Biochemist: The target is a (2Fe-2S) ferredoxin domain-containing protein from Bacillota, paired with a 94-residue minibinder.

Target sequence: MISIEVCVGSSCHLKGARDVIDAFNNEIKHHGLERKVFLTGAFCLGKCLNGVTIKIDDELILEVTPEIVPDIFQSRVLDVLGV

Starting binder: SFIRRTIRRIISEAENVKEEVKEGGSVEILVRKLKELFYMFTALRLYLNERQKKLSFDVIFKFAEIIDKLEKGKNKKAIKTFEELRNNLEDLLN

Structure prediction before any mutation:
């Protein structure tokens, strides 16, 4: 089980957080990984100045946009799970 | 069931927070209460089926919208968003 938390605590990036969650949901559905990936929102992950902050398990990733989600998903989910 | 009881508890406590907003309560205290309900809800999501998990993202974002509006002093809009939060929580009971 891989945990992905998307920061929803930054008022200036709330729409961005929804777009990032939607992008991760699309990746999870496309690869059939609903039982292997837990995607949720969280507060207090960090600064979201130039994009959305996410946490994958214990590691923070800053400046996430929907456009880079497929690359993150490949390196941090697919490659890790060996799929 | 545990899931239904927890959802009903979250609905009831969110309604109490909404009434405190109408009465001019402290934004800091109200936001703190909402974050506690938010994390209770996100823990509950671990037990939801796939249909409920999909619907539950609307609940997550309604919590975030209410907190944002309260922090910006937009209490009237926050009160309206509480009504949407309740509807989204009730959809999980159906």
């Amino acid at each position: 089980m891989i945990s992905i938390e998307v920061c929803v605590g930054s008022s200036c990036h709330l729409k961005g957080a929804r777009d990032v969650i939607d992008a991760f949901n699309n990746e999870i559905k496309h690869h059939g990984l609903e039982r292997k990936v837990f995607l949720t929102g969280a507060f207090c992950l960090g600064k979201c100045l130039n994009g959305v902050t996410i946490k994958i398990d214990d590691e923070l990733i800053l400046e996430v946009t929907p456009e880079i989600v497929p690359d993150i998903f490949q390196s941090r989910v697919l490659d890790v799970l060996g799929v | 069931s545990f899931i239904r009881r927890t959802i009903r508890r979250i609905i009831s406590e969110a309604e109490n927070v909404k009434e405190e907003v109408k009465e001019g309560g402290s934004v800091e205290i109200l936001v703190r209460k909402l974050k506690e309900l938010f994390y209770m809800f996100t823990a509950l999501r671990l037990y939801l089926n796939e249909r409920q998990k999909k619907l539950s993202f609307d609940v997550i974002f309604k919590f975030a919208e209410i907190i944002d509006k309260l922090e910006k002093g937009k209490n009237k809009k926050a009160i309206k968003t509480f009504e949407e939060l309740r509807n989204n929580l009730e959809d999980l009971l159906n």

What does the site look like?

Structural biologist: It spans a target loop from V8 to S11, a helix bearing L14, R18 and I21, and a strand from F38 to A42 that leads to F43. The binder faces it mainly with helices 2 and 3. Nothing here is measured; structures and outcomes alike are computed predictions. Each design is made from, and compared with, the best so far, called the template.

Biochemist: What does K35E+Y39V do to the binder?

Structural biologist: The modelled interaction gets weaker. Both original helix 2 residues lie against target F43, and Y39 hydrogen-bonds to its backbone. Glutamate only grazes F43, and valine makes no lasting contact. The starting binder remains the template.

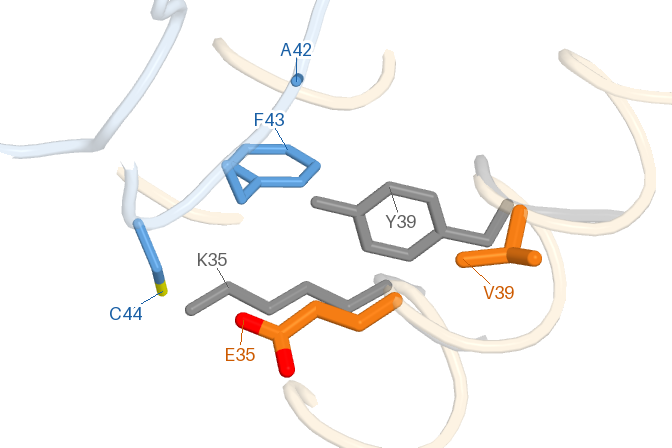
K35E+Y39V, with old side chains in gray, new ones in orange, and target A42, F43 and C44 in blue. Only one of the repeated predictions is pictured each time, with dashes for its possible hydrogen bonds; some don't hold up in repeat predictions, and the text doesn't count them.

Biochemist: What about F38W+T42S?

Structural biologist: Predicted affinity is far lower. The binder's F38, in helix 2, covers target G41, A42 and F43, while its T42 skims the strand. The variant cannot be placed reliably, so crowding by tryptophan is only a guess.

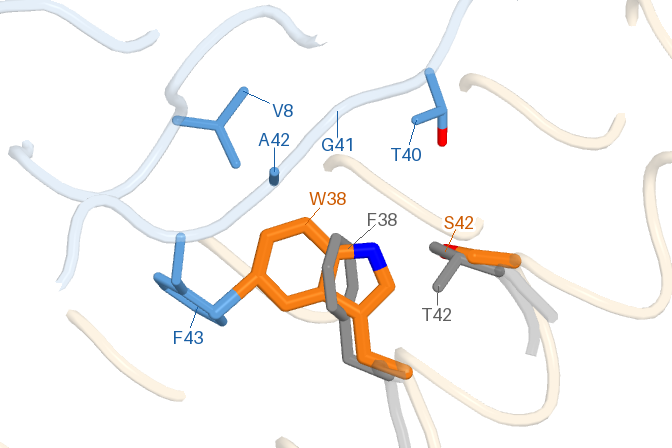
F38W+T42S beside target T40, G41, A42 and F43.

Biochemist: And A64S+K72R, in helix 3?

Structural biologist: The calculation disfavors it. Serine adds a hydrogen bond to the target's V8 backbone but gives up alanine's contact with target L14, and binder F61 leaves target A17. Arginine, like lysine, only brushes target S11. The new bond may not repay the lost nonpolar packing.

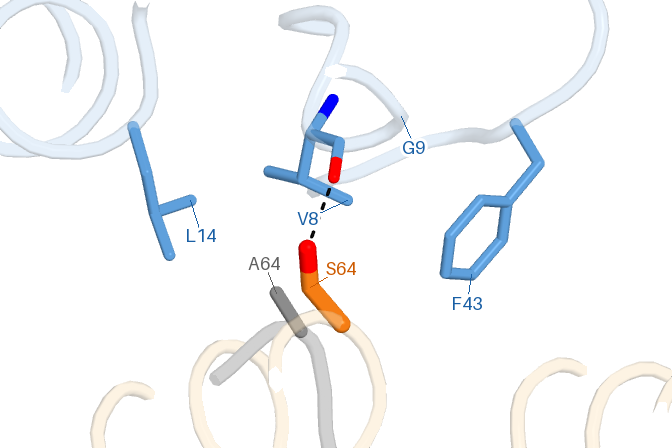
A64S with target V8, G9, L14 and F43.

Biochemist: How does F57M+E65R fare?

Structural biologist: It is predicted to diminish binding. F57, in the binder's loop, rests on target I21, N25 and L39; methionine keeps only I21. In helix 3, E65R replaces a salt bridge to target R18 with a potentially repulsive positive charge.

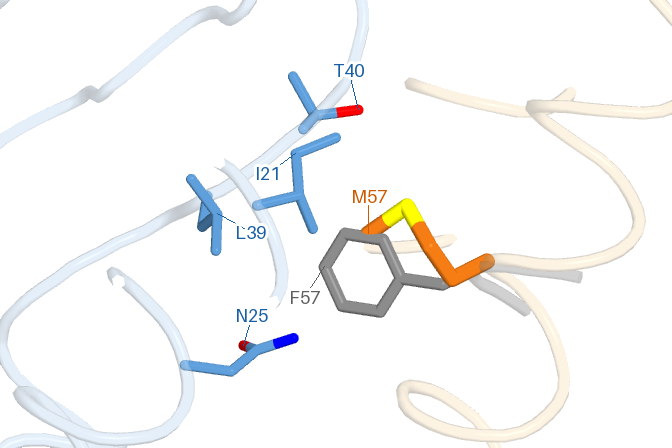
F57M near target I21, N25 and L39.

Biochemist: What happens with L46K+D68H?

Structural biologist: Predicted affinity is higher, and this becomes the template. In helix 3, aspartate meets only target S11, whereas histidine lies along G9, S10 and S11 and hydrogen-bonds to the V8 backbone. Binder K72 also gains a hydrogen bond to target S11. In helix 2, lysine leans on target F38 just as leucine does. Fuller coverage of the loop is a plausible cause, though the substitutions come together.

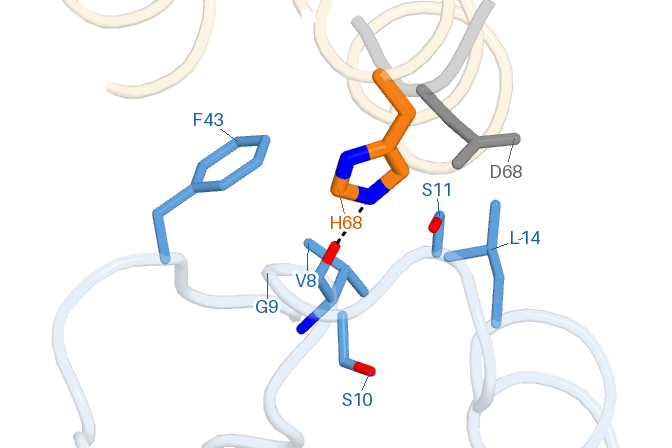
D68H alongside target V8, G9, S10 and S11.

Biochemist: And K35H+F57L?

Structural biologist: The modelled interaction weakens. Histidine preserves contact with target F43, but leucine holds only target I21, losing N25 and L39. Binder F38 also slips off target G41. Leucine seems unable to span the patch that phenylalanine covers.

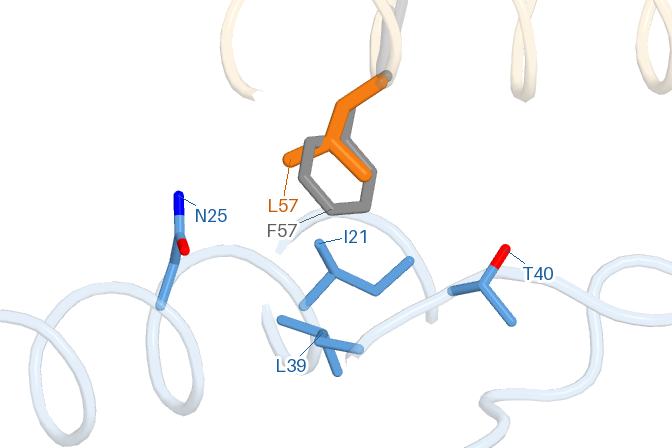
F57L with target I21, N25 and L39.

Biochemist: What comes of F57M+F61L?

Structural biologist: It is strongly disfavored by the calculation. F61, in helix 3, nestles among target V8, L14, A17, R18 and I21, and leucine retains only R18. Methionine loses target N25. Minor gains elsewhere apparently cannot offset uncovering this largely hydrophobic surface.

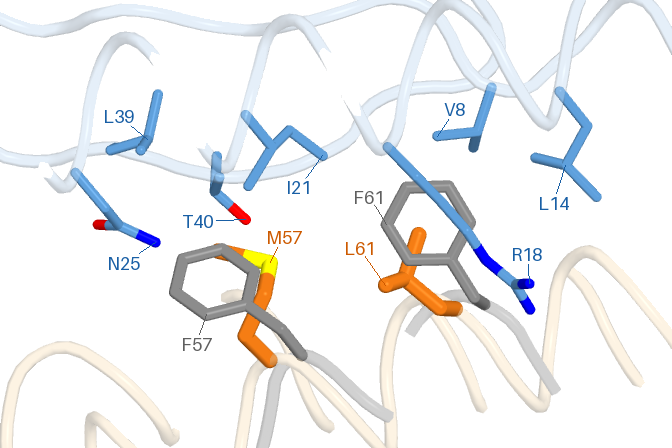
F57M+F61L facing target V8, L14, R18, I21, N25 and L39.

Biochemist: How about Y39E+H68E?

Structural biologist: Predicted affinity drops. The binder loses its hydrogen bonds to the backbones of target F43 and V8. Its E39 finds no stable partner, and its E68 touches only target S11. Glutamate normally cannot donate a hydrogen bond, which may make it a poor partner for these loops.

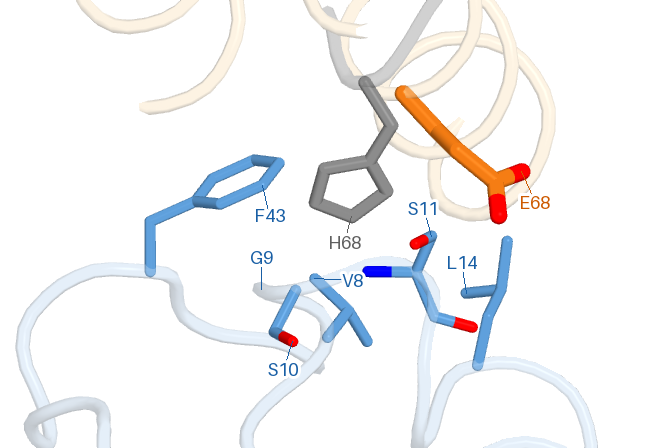
H68E beside target V8, G9, S10 and S11.

Biochemist: And Q52G+K54F, in the loop after helix 2?

Structural biologist: The modelled interaction gets stronger, so both join the template. Neither old residue engages the target steadily. Phenylalanine now rests against target E34, and glycine just reaches target R35. Binder F38 gains target V8, and binder T42 settles onto target F38 and T40. The added ring or glycine's flexibility may help seat helix 2.

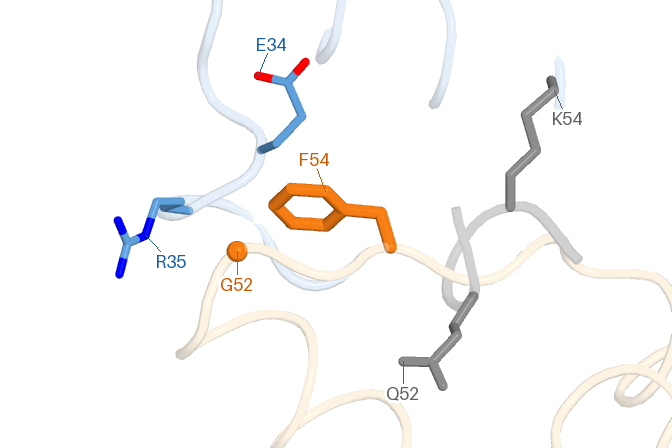
Q52G+K54F near target E34 and R35, with the old binder laid onto the new pose.

Biochemist: What does F38L+I60L do?

Structural biologist: It is predicted to diminish binding sharply. Leucine at 38 keeps target F43 but loses V8, G41 and A42, and binder F54 leaves target E34. Position 60, in helix 3, stays marginal either way, so the missing ring is the likelier cause.

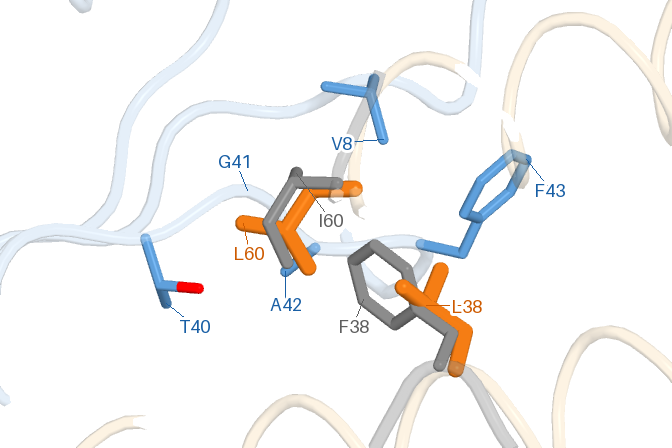
F38L+I60L with target V8, T40, G41, A42 and F43.

Biochemist: And F38V+R51S?

Structural biologist: Predicted affinity is lower. Valine also reaches only target F43, and binder Y39 loses its hold on that residue. Position 51, in helix 2, hardly meets target R35 before or after. The contacts don't explain why this costs less than the previous design.

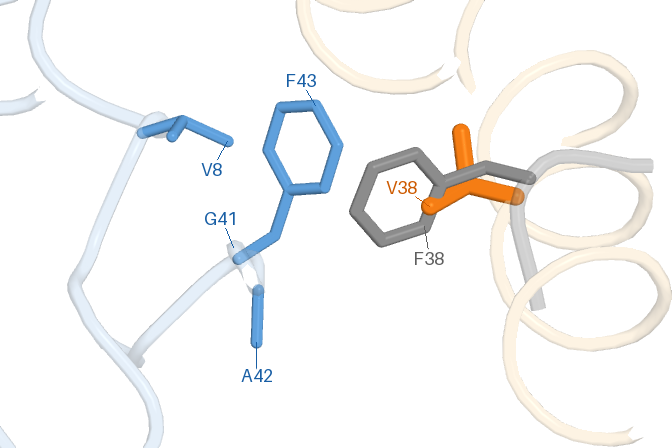
F38V facing target V8, G41, A42 and F43.

Biochemist: How does R45K+I60D turn out?

Structural biologist: This pair is disfavored by the calculation. Lysine, in helix 2, stays on target F38 but trades arginine's hydrogen bond to the target's L39 backbone for one to T40. Aspartate adds bonds to target T40 and the G41 backbone. However, binder F38, Y39 and F57 each lose some packing, and partly burying a charge may be costly.

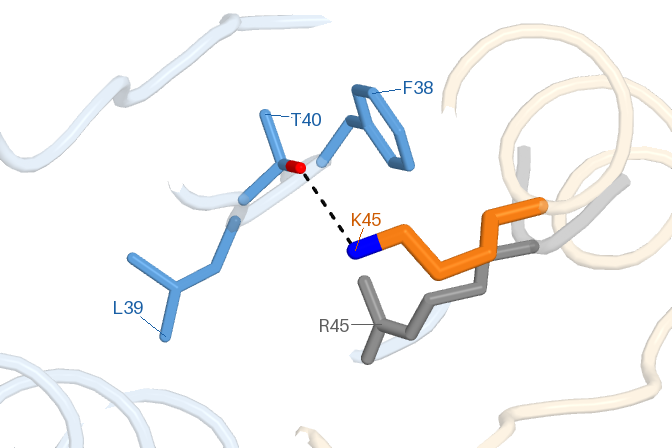
R45K beside target F38, L39 and T40.

Biochemist: What about F38M+A64S?

Structural biologist: The modelled interaction gets much weaker. In the template, both positions touch target V8, so the pair may disturb a shared hydrophobic patch. No dependable bound arrangement emerges, leaving the new contacts unknown.

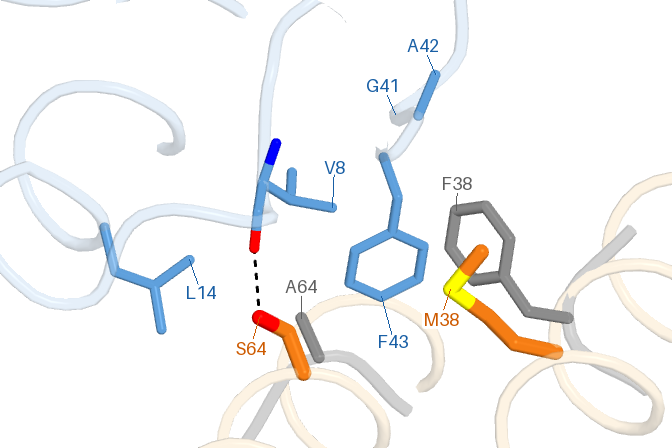
F38M+A64S with target V8, L14, G41, A42 and F43.

Biochemist: And F38Y+E50D?

Structural biologist: Predicted affinity falls steeply. Tyrosine hydrogen-bonds to the target's G41 backbone but packs only against F43, from which binder Y39 detaches. E50D, in helix 2, loses a backbone hydrogen bond to target R35. The extra hydroxyl may push the ring out of its seat.

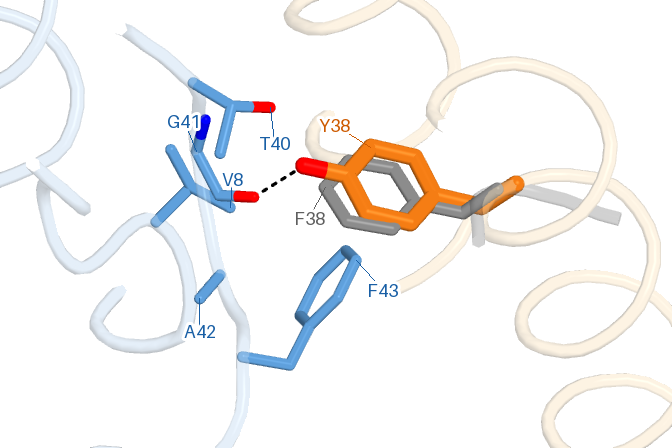
F38Y near target V8, G41, A42 and F43.

Biochemist: What follows from G52Q+F57M?

Structural biologist: The calculation heavily disfavors it. Methionine holds target I21 without N25 or L39, and glutamine has no steady partner. Binder T42 and N49 lose packing on the target strand, while binder E50 approaches the like-charged target E34. The binder's loop may therefore influence how helix 2 sits.

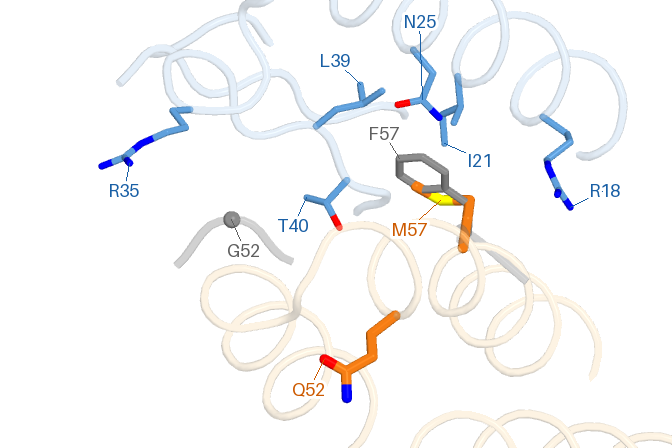
G52Q+F57M with target I21, N25, R35 and L39.

Biochemist: And F54K+F57A?

Structural biologist: It is predicted to diminish binding greatly. Lysine makes no lasting contact with target E34 despite its opposite charge, and alanine, probably too short, merely grazes target R18 and I21. Binder K53 gains a hydrogen bond to the target's E34 backbone, but binder T42, R45 and N49 all come off target F38.

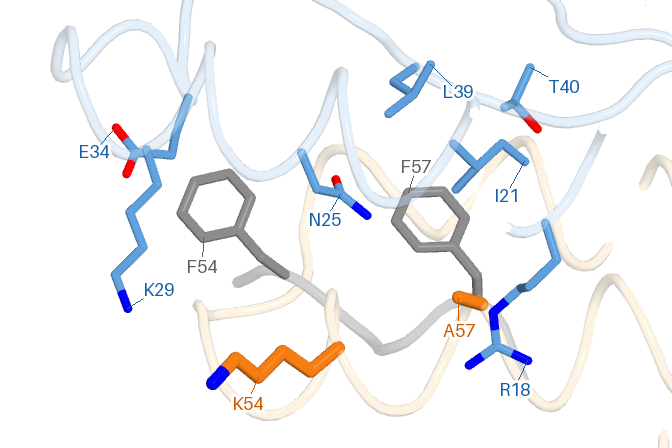
F54K+F57A near target R18, I21, N25, E34 and L39.

Biochemist: How does F38I+D58V fare?

Structural biologist: Predicted affinity is much lower. The substitutions remove the ring over the target strand and a helix 3 salt bridge to target R18. The variant's placement is too uncertain to describe new contacts, and either loss could matter.

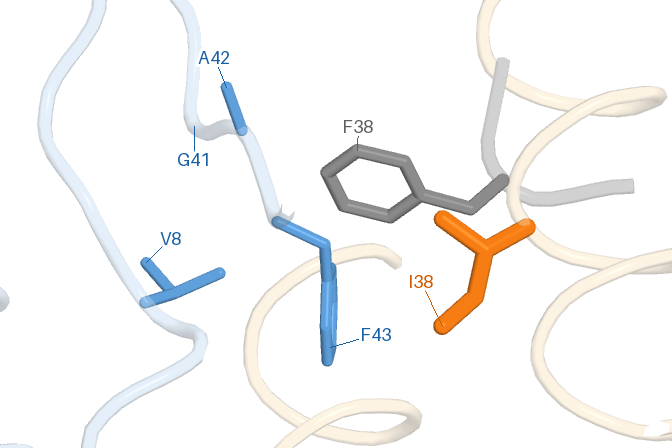
F38I beside target V8, G41, A42 and F43.

Biochemist: Which design is best overall?

Structural biologist: The one carrying L46K+Q52G+K54F+D68H. Its predicted affinity is far higher than the starting binder's, and its interface is modelled with confidence.

Final sequence: SFIRRTIRRIISEAENVKEEVKEGGSVEILVRKLKELFYMFTALRKYLNERGKFLSFDVIFKFAEIIHKLEKGKNKKAIKTFEELRNNLEDLLN

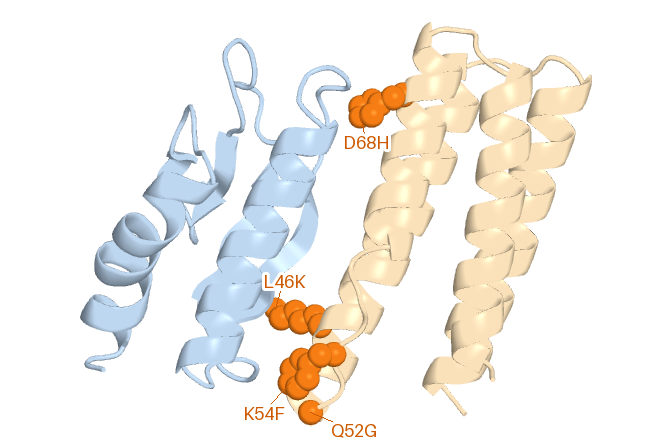
The final complex, with the target pale blue, the binder pale orange, and side chains that differ from the start as orange spheres.

Biochemist: So what does this target want from a binder?

Structural biologist: The predictions favor phenylalanines at binder positions 38, 57 and 61. The first covers target V8 and G41 to F43, the second bridges the target's helix and strand, and the third fits between that helix and V8. At the edges, they favor binder H68 along the target's V8 to S11 loop, Y39 beside target F43, and F54 against target E34, accompanied by binder G52 and K46. The preferred design also keeps binder A64 small and nonpolar, R45 bonded to the strand backbone, and acidic residues near target R18.

Because substitutions come in pairs, individual roles remain inferences. Still, the predictions argue against aliphatic replacements for those phenylalanines, tyrosine or tryptophan at binder position 38, glutamate at 35, 39 or 68, and hydrogen bonds gained at the expense of hydrophobic packing.